# Tuning an antibody against a DUF1653 protein

The target is a DUF1653 domain-containing protein from unclassified Candidatus Saccharibacteria, possibly one domain of a longer chain: MEDPTPLTIEPGVYRHTKSGKRYEVLGVALHTEMNEQLVIYRPLYESQYEIFARPYAMFVESVMLGGQTVARFTRE

The starting binder is an antibody Fv, made of paired heavy-chain and light-chain variable domains: VH: QVQLKESGPGLVAPSQSLSITCTVSGFSLTDQYMHWVRQPPGKGLEWLGIISTGGGTYYDSALMSRLSISKDNSKSQVFLKMNSLQSTDTAMYYCASTGITSLDPGYYWGQGTLVTVSA VL: DVLMTQTPLSLPVSLGDQASISCRSSQILEDHLGDIYLEWYLQKPGQSPKLLIYKGSIRASGVPDRFSGSGSGTDFTLKISGVEAEDLGVYYCFQRRHSPYTFGGGTQLEIK

This is the structural model for those sequences.
């Protein structure tokens, strides 16, 4: 299986719309076992884990909140 | 219009291999995760494995030594291969899709194809 | 593997009754963002399964309001208010938080 076309994301601080929690987005990694691109981000709150990874589409997606379509994560 | 259709061998002898093709239309295999699920007659659903948009796979832990899932994005086909069949592998076999994002849940199922393993 | 325990196994009802189906998982099905990786399916006789609820509580397109999903952690419920004949069949919960993904054993909803 060929590697996917590289995706990009603007680095910086993002806010998770539903919870209000904040994260520092570092960039996009390739998950070599799943051949899937993941947004890599660091919580800006006390957390058991220093770094999280999330499938790119699930990071950049829109969600329904209070009857409105909004970004799941909003760059600050 | 989304459609998923499984095509399999029907009847297979014990110890032989199973190959099933899922042909999809109405979406790109680069946009959906694809699952294989089976259902023995009169029993519940059993998840077999998944292939990601990028071609990575996860399998049921008990079956992983016998399973292989692959796909051809350009042909809109997903393939299931299972080795060393036994009568307990008799089941209806389904392919199914899942959407990646929250606003597109995208769960579609094929009609299934029955595979009977008979001595 | 995550064990998914559904109760009851069989649920006889009269049309118009409320039905409640439980699904309990051996591991937490939420992530750090609060997303719940729990789905409910209905399989009518002779048909493929169809999605009813995803993310624990969101109704799929075209699913009537009488279906509602709730729960968190390891304890989830599907409720059907005012059961209709078209609701009869086998209900499955499905988790996709932890690989390998697993179905519950099924709950048969049937007429008394």
């Amino acid at each position: 299986m060929e590697d996917p076309t590289p995706l990009t994301i603007e680095p910086g601080v993002y806010r998770h719309t539903k919870s209000g929690k904040r994260y520092e987005v570092l960039g996009v990694a390739l998950h070599t076992e799943m051949n899937e691109q993941l947004v890599i981000y660091r919580p800006l709150y006390e957390s058991q884990y220093e770094i999280f990874a999330r499938p790119y589409a699930m990071f950049v997606e829109s969600v329904m909140l209070g009857g409105q379509t909004v970004a799941r994560f909003t760059r600050e | 219009q989304v459609q998923l259709k499984e095509s399999g061998p029907g009847l297979v002898a014990p110890s032989q291999s199973l190959s099933i093709t899922c042909t999809v239309s109405g979406f790109s295999l680069t946009d959906q995760y694809m699952h294989w699920v089976r259902q023995p007659p009169g029993k519940g659903l059993e998840w077999l494995g998944i292939i990601s948009t990028g071609g990575g796979t996860y399998y049921d832990s008990a079956l992983m030594s016998r399973l292989s899932i692959s796909k051809d994005n350009s042909k809109s086909q997903v393939f299931l291969k299972m080795n060393s069949l036994q009568s307990t592998d008799t089941a209806m076999y389904y392919c199914a899709s899942t959407g990646i994002t929250s606003l597109d849940p995208g769960y579609y199922w094929g009609q299934g194809t029955l595979v009977t393993v008979s001595a | 593997d995550v064990l998914m325990t559904q109760t009851p196994l069989s649920l006889p009802v009269s049309l118009g009754d409320q039905a409640s189906i439980s699904c309990r998982s051996s591991q937490i099905l939420e992530d750090h963002l609060g997303d719940i990786y729990l789905e409910w399916y209905l399989q009518k006789p002779g048909q493929s399964p169809k999605l009813l609820i995803y993310k624990g509580s969101i109704r799929a397109s075209g699913v009537p309001d009488r279906f509602s999903g709730s729960g968190s952690g390891t304890d989830f419920t599907l409720k059907i208010s005012g059961v209709e004949a078209e609701d009869l069949g086998v209900y499955y919960c499905f988790q996709r938080r932890h690989s390998p993904y697993t179905f519950g054993g099924g709950t048969q909803l049937e007429i008394k």

Residues are numbered sequentially along each chain, not by an antibody numbering scheme. All structures and binding outcomes here are computed, and none is measured.

The site spans several target strands, their loops and a short helix. Heavy-chain CDR-H1 and CDR-H2 meet the target's M34, N35 and E36, while CDR-H3 lies along its A57 and E61 to V63. Light-chain CDR-L1 faces a cluster of target rings (H16, Y23, Y41, F52 and F73) and two arginines, R54 and R72.

Each trial alters the template, meaning the best design so far, and is compared with it.

## Trial 1: heavy-chain G54Y + L103Y + light-chain L33V + D35Y

What happens when three tyrosines and a valine enter CDR-H2, CDR-H3 and CDR-L1? The variant is far inferior by the score, and the template stays.

No reliable pose emerges, so only the old contacts are known. The backbone of heavy-chain G54 hydrogen-bonds to target N35, and heavy-chain L103 rests on target S62 and V63. Light-chain L33 nestles among target H16, Y23, R54 and F73, while light-chain D35 forms salt bridges with both target arginines. Added bulk and lost charge are plausible causes, but no single change can be blamed.

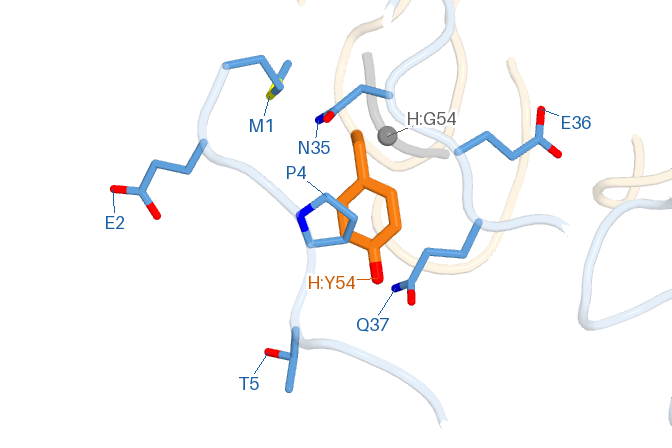
Heavy-chain G54Y, laid onto the earlier design's pose near target M1, N35 and E36, with the old side chain gray, the new one orange and target residues blue. The close-ups each come from a single predicted structure, whose polar contacts are dashed; the text follows the consensus of the predictions, so the two can differ.

## Trial 2: light-chain L33N

How does asparagine fare in place of this CDR-L1 leucine? By the score it is far inferior, and leucine remains.

The leucine packs against target H16, Y23, R54 and F73, whereas the asparagine variant has no dependable placement. The two side chains are similar in size, which suggests that polarity is the trouble. An amide is costly to strip of water and is a poor substitute for hydrocarbon against these rings.

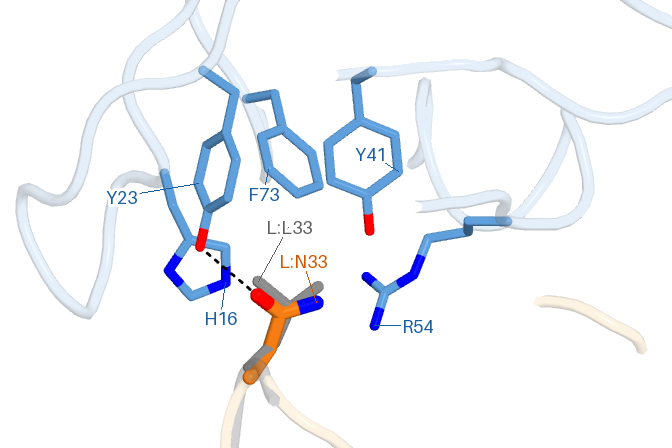
Light-chain L33N with target H16, Y23, Y41, R54 and F73.

## Trial 3: heavy-chain T57V

What comes of trading this CDR-H2 threonine for valine? The two designs are about level by the score, so the template keeps threonine.

Threonine only grazes target M34, and valine only grazes target E33 and M34. The change swaps a hydroxyl for a methyl while keeping the branched shape, so the hydroxyl appears to contribute little.

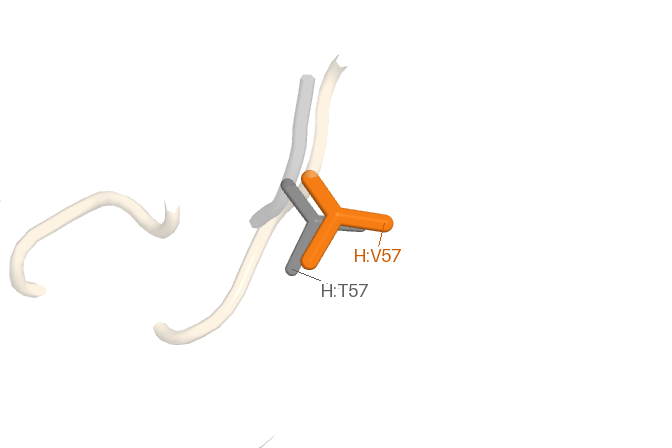
Heavy-chain T57V, with no target residue close enough to be drawn.

## Trial 4: heavy-chain T57A

And what does alanine do at the same position? It is superior by the score, and T57A enters the template.

Alanine brushes target M34 just as threonine does, and heavy-chain K71, in the framework, stops packing against target M1. These contacts do not explain the gain. Threonine and valine both branch right beside the backbone, so removing that branch may let the loop settle more comfortably.

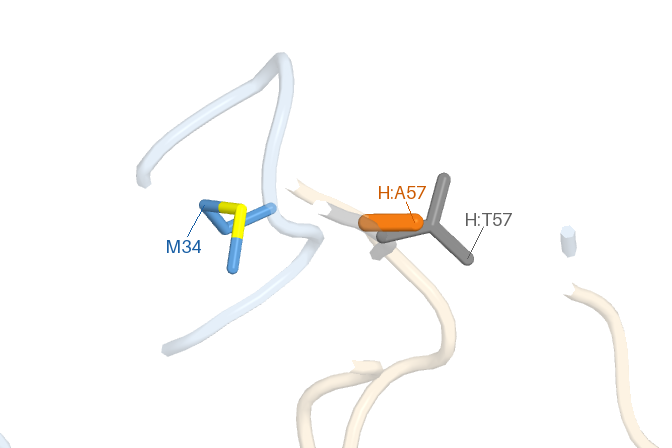
Heavy-chain T57A beside target M34.

## Trial 5: light-chain D35G

What follows when this CDR-L1 aspartate becomes glycine? The result is inferior by the score and is set aside.

Aspartate forms salt bridges with target R54 and R72, while glycine makes no lasting contact. Losing a negative charge between two positive groups is the likely cost, though glycine may also loosen the loop.

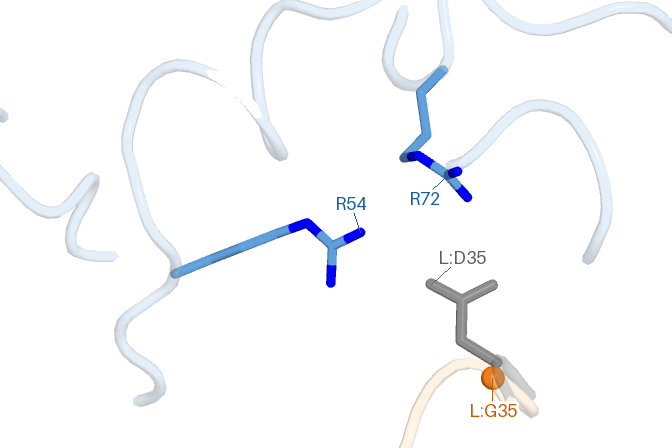
Light-chain D35G with target R54 and R72.

## Trial 6: light-chain D35L

How does leucine compare with that aspartate? Leucine is inferior by the score, so aspartate stays.

The new side chain packs against target R72 but cannot form either salt bridge. Elsewhere, heavy-chain T101 loses its packing on target E61, and heavy-chain L103 its packing on target V63. Since both glycine and leucine fall short, the position seems to need the charge more than it needs filling.

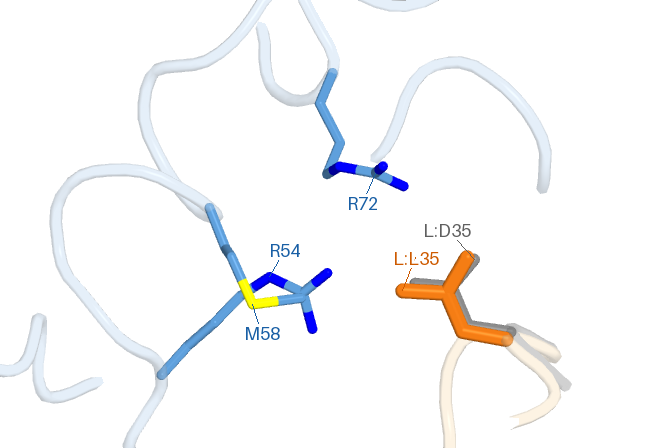
Light-chain D35L with target R54, M58 and R72.

## Trial 7: heavy-chain Y33F + G54D + S102D + light-chain L33Q

What is the effect of one change in each heavy-chain CDR and another in CDR-L1? The combination proves far inferior by the score and is dropped.

The variant cannot be placed with confidence. In the template, heavy-chain Y33 hydrogen-bonds to target E36 through a hydroxyl that phenylalanine lacks. Heavy-chain G54 bonds to target N35, and heavy-chain S102 to target E61 and R72, so both new aspartates could land near target glutamates. Glutamine also puts an amide at light-chain position 33, echoing trial 2. Any of these could contribute.

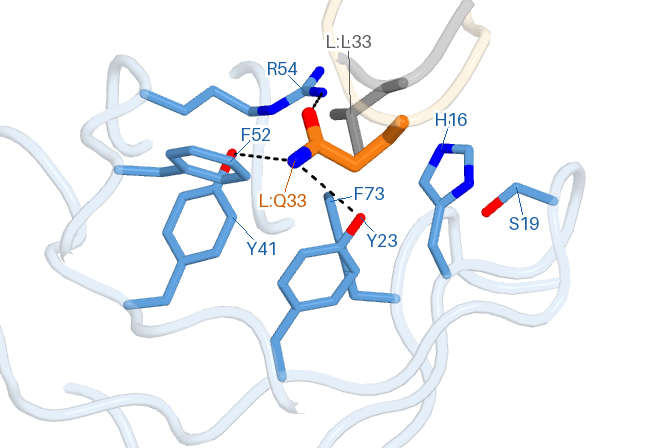
Light-chain L33Q among target H16, Y23, Y41, F52, R54 and F73.

## Trial 8: heavy-chain S52V + S102Y + light-chain H32M + D35E

Where do these changes to polar residues in CDR-H2, CDR-H3 and CDR-L1 lead? They give a design far inferior by the score, leaving the template as it is.

No trustworthy pose is available. Valine lacks the hydroxyl with which heavy-chain S52 can bond to the backbone of target M34, and tyrosine is much bulkier than heavy-chain S102 beside target E61. Methionine replaces the ring of light-chain H32, which packs on target Y23, Y41 and F52 and hydrogen-bonds to Y41. Light-chain D35E keeps the charge at a longer reach, but its own effect cannot be separated from the rest.

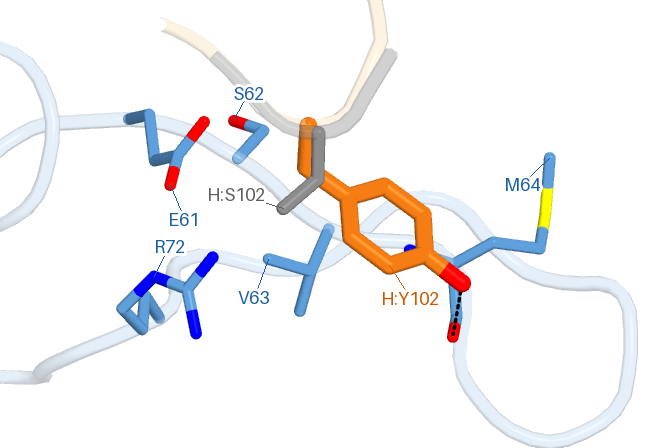
Heavy-chain S102Y with target E61, S62, V63, M64 and R72.

## Trial 9: light-chain Y37L

What happens if this CDR-L1 tyrosine gives way to leucine? The score marks the variant as inferior, and tyrosine is retained.

Tyrosine makes only glancing contact with target R54 and M58, and leucine makes none that persists. More tellingly, light-chain D31 and D35 both lose their salt bridges to target R54. The ring may hold the loop or the arginine in position, so a residue with little direct contact can still support its neighbours.

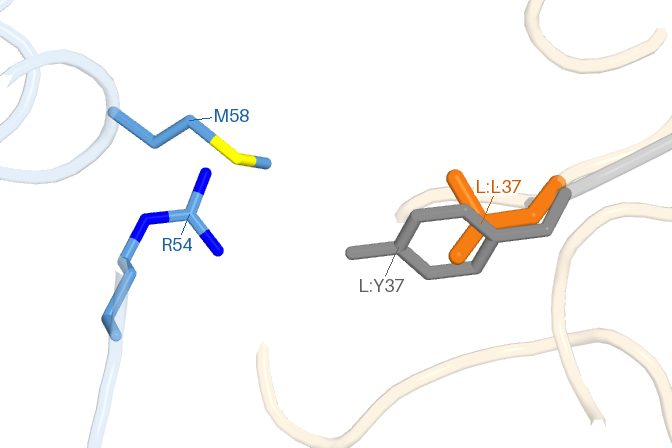
Light-chain Y37L with target R54 and M58.

## Trial 10: heavy-chain G56T

What does threonine do in place of this CDR-H2 glycine? It is far inferior by the score, and the template is unchanged.

The glycine makes a backbone-to-backbone hydrogen bond with target M34, and the variant yields no convincing pose. Glycine permits close approaches and backbone angles that other residues find difficult, so a side chain here probably crowds the target or distorts the turn.

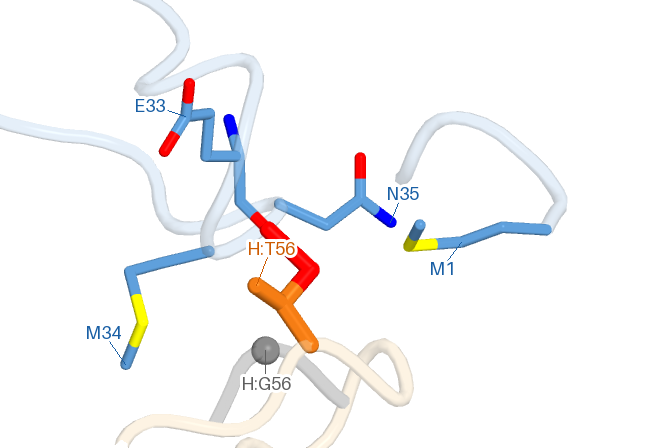
Heavy-chain G56T with target M1, E33, M34 and N35.

## Trial 11: heavy-chain G54I + G55A + G56S + light-chain D31N

How does the design respond to replacing three CDR-H2 glycines and a CDR-L1 aspartate? It comes out far inferior by the score, and nothing is carried forward.

Its placement on the target is uncertain. In the template, heavy-chain G54 and G56 make backbone hydrogen bonds to target N35 and M34 respectively, and heavy-chain G55 skims target M1 and M34. Three side chains could reshape this turn. Asparagine also removes the charge that pairs light-chain D31 with target R54, so either chain may be responsible.

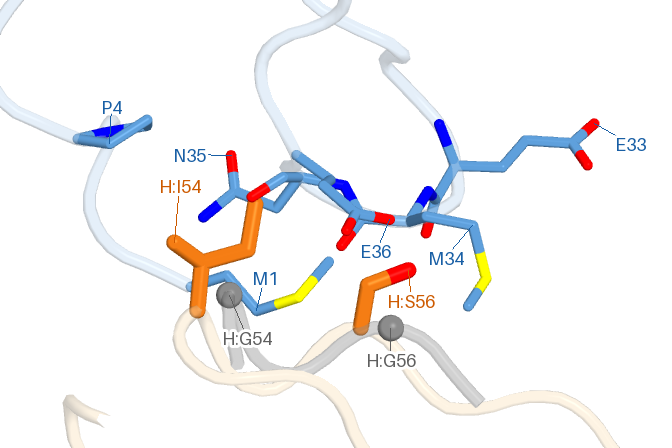
Heavy-chain G56S and G54I, laid onto the earlier design's pose near target M1, E33, M34, N35 and E36.

## Trial 12: heavy-chain G56M + Y58H + I100L + light-chain Y37I

What do these changes across CDR-H2, CDR-H3 and CDR-L1 produce? By the score, the variant is far inferior, and it is discarded.

There is no credible pose to inspect. The set replaces heavy-chain G56 and Y58, which both engage target M34, along with heavy-chain I100 at the target helix and light-chain Y37 near target R54. Heavy-chain position 56 and light-chain position 37 are suspects, given trials 9 and 10. The result says little about Y58H or I100L individually.

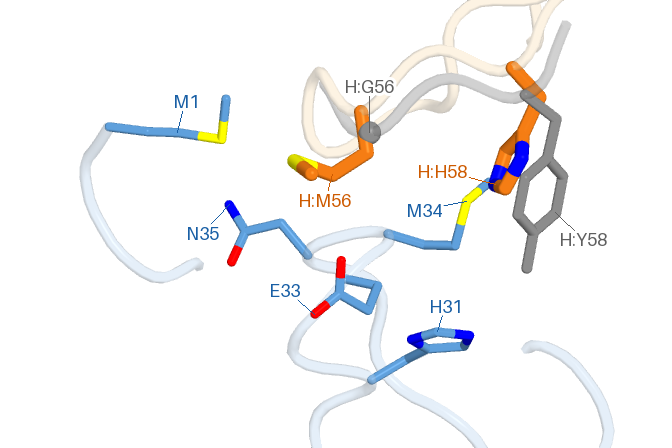
Heavy-chain G56M and Y58H with target M1, H31, E33, M34 and N35.

## Trial 13: heavy-chain S102R

How does arginine fare at this CDR-H3 serine? Arginine is inferior by the score, so serine keeps its place.

Serine hydrogen-bonds to target E61 through both backbone and side chain, and also to target R72. Arginine might be expected to pair with E61, but it only brushes target E36, P55 and M58. It seems too long for the serine's close geometry, and a complementary charge nearby does not guarantee a salt bridge.

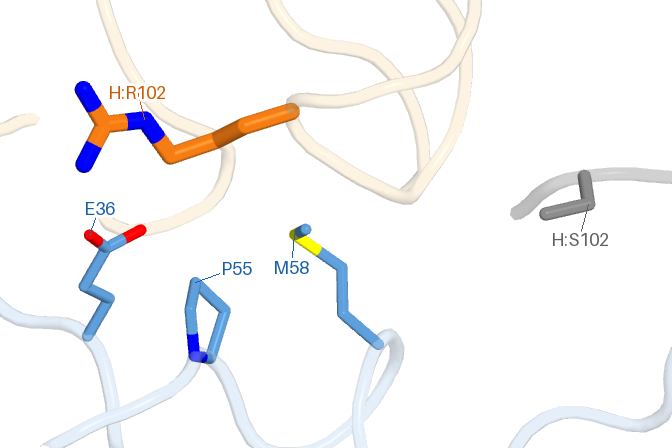
Heavy-chain S102R with target E36, P55 and M58, the old binder laid onto the new pose.

## Trial 14: heavy-chain Y58R

What does arginine do in place of this CDR-H2 tyrosine? The variant is superior by the score and becomes the template, now carrying heavy-chain T57A + Y58R.

Tyrosine packs against target M34. Arginine keeps that packing and adds a salt bridge to target E33. The gain probably reflects its two-part chemistry: a hydrocarbon stem that can lie against methionine and a charged tip that reaches the glutamate.

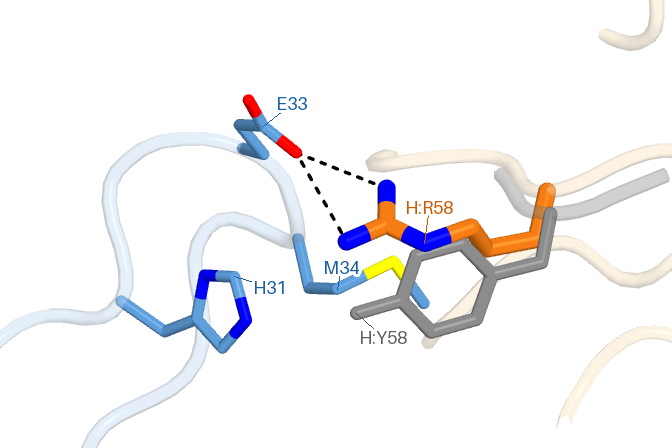
Heavy-chain Y58R with target H31, E33 and M34.

## Trial 15: light-chain L33D

What results from putting aspartate at this CDR-L1 leucine? The score finds it far inferior, and the change is not kept.

Aspartate packs on target H16 and forms a salt bridge with target R54, but gives up leucine's packing on target Y23, R54 and F73. Light-chain H32 loses its packing on target Y23 and Y41, and light-chain D35 loses its bridge to R54. Heavy-chain I100 gains contact with target A57. The new bridge thus seems to displace an existing one while sacrificing nonpolar packing, in line with the asparagine result.

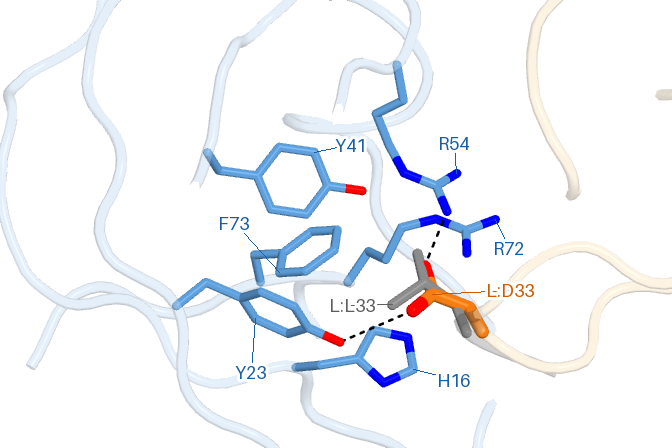
Light-chain L33D with target H16, Y23, Y41, R54, R72 and F73.

## Trial 16: heavy-chain G56S

How does serine, on its own, compare with this CDR-H2 glycine? Serine is far inferior by the score, and glycine remains.

Packing on target M34 takes the place of the backbone hydrogen bond to it. Heavy-chain G54 also loses its bond to target N35, and heavy-chain R58 its packing on M34, although heavy-chain T53 gains a hydrogen bond to target E36. Together with the threonine result, this suggests that even a small side chain pushes the turn out of alignment.

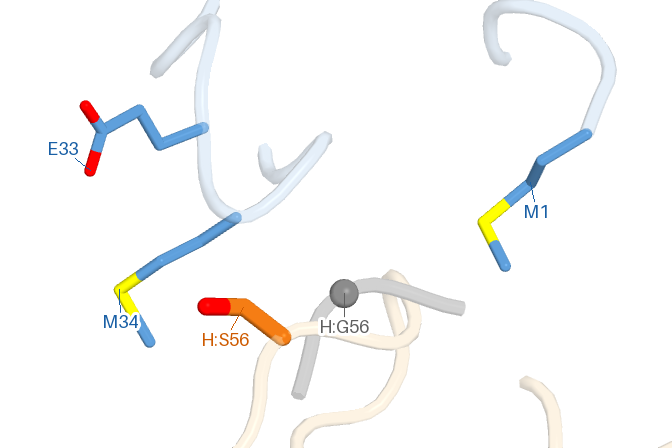
Heavy-chain G56S with target M1, E33 and M34.

## Trial 17: heavy-chain Q32R + I100L + light-chain E30D + L33I

What is the effect of these changes in CDR-H1, CDR-H3 and CDR-L1? Together they are superior by the score, and all four join the template.

Heavy-chain position 32 and light-chain position 30 have no steady target contact before or after. Heavy-chain I100 packs on target M58 in the template, while leucine packs on target A57. Light-chain I33 keeps all four of leucine's partners: target H16, Y23, R54 and F73. Meanwhile, heavy-chain S102 loses its bond to target R72, and light-chain H32 its packing on target Y23. Better-fitting nonpolar shapes are a possibility, but the contacts neither explain the gain nor assign it to one change.

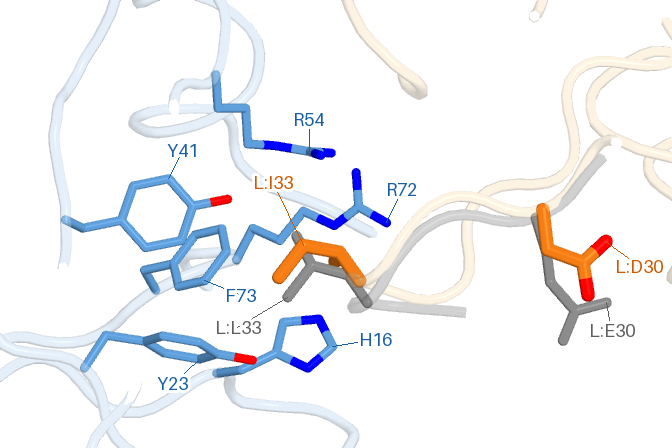
Light-chain L33I and E30D with target H16, Y23, Y41, R54, R72 and F73.

## The resulting design

The best design carries heavy-chain Q32R + T57A + Y58R + I100L and light-chain E30D + L33I. By the score it is far superior to the start, and its interface is predicted with confidence.

Its sequences are: VH: QVQLKESGPGLVAPSQSLSITCTVSGFSLTDRYMHWVRQPPGKGLEWLGIISTGGGARYDSALMSRLSISKDNSKSQVFLKMNSLQSTDTAMYYCASTGLTSLDPGYYWGQGTLVTVSA VL: DVLMTQTPLSLPVSLGDQASISCRSSQILDDHIGDIYLEWYLQKPGQSPKLLIYKGSIRASGVPDRFSGSGSGTDFTLKISGVEAEDLGVYYCFQRRHSPYTFGGGTQLEIK

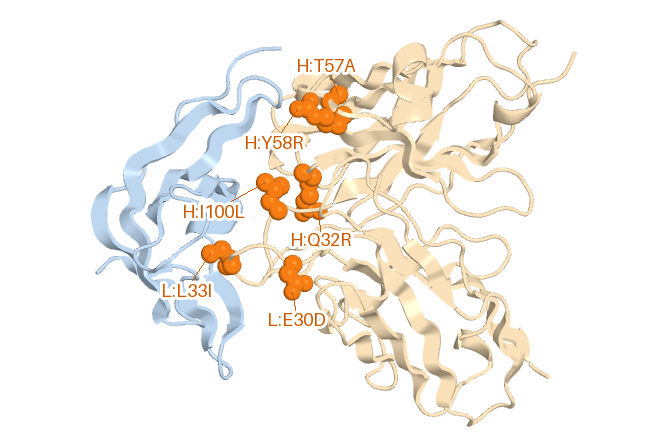
The whole final complex, with the target pale blue, the binder pale orange and the side chains that differ from the start as orange spheres.

## What this target wants from a binder

At the target's ring cluster, the predictions favor a branched, nonpolar side chain at light-chain position 33: leucine, or isoleucine as in the final combination. Light-chain H32 adds packing and a hydrogen bond beside it. Target R54 and R72 are best met by light-chain D35, with D31 also pairing with R54 and Y37 apparently supporting both aspartates.

Along target E33 to E36, the predictions favor glycine at heavy-chain position 56, alanine at 57 and arginine at 58. Heavy-chain Y33, S52 and G54 supply further hydrogen bonds, though none is tested alone. In CDR-H3, small, polar heavy-chain S102 suits target E61, while heavy-chain L100, T101 and L103 pack along target A57 and E61 to V63.

The predictions argue against polar or charged residues at light-chain position 33, uncharged replacements for light-chain D35, leucine at light-chain position 37, side chains at heavy-chain position 56 and arginine at heavy-chain position 102. They favor a new salt bridge when it leaves the surrounding packing and hydrogen bonds intact.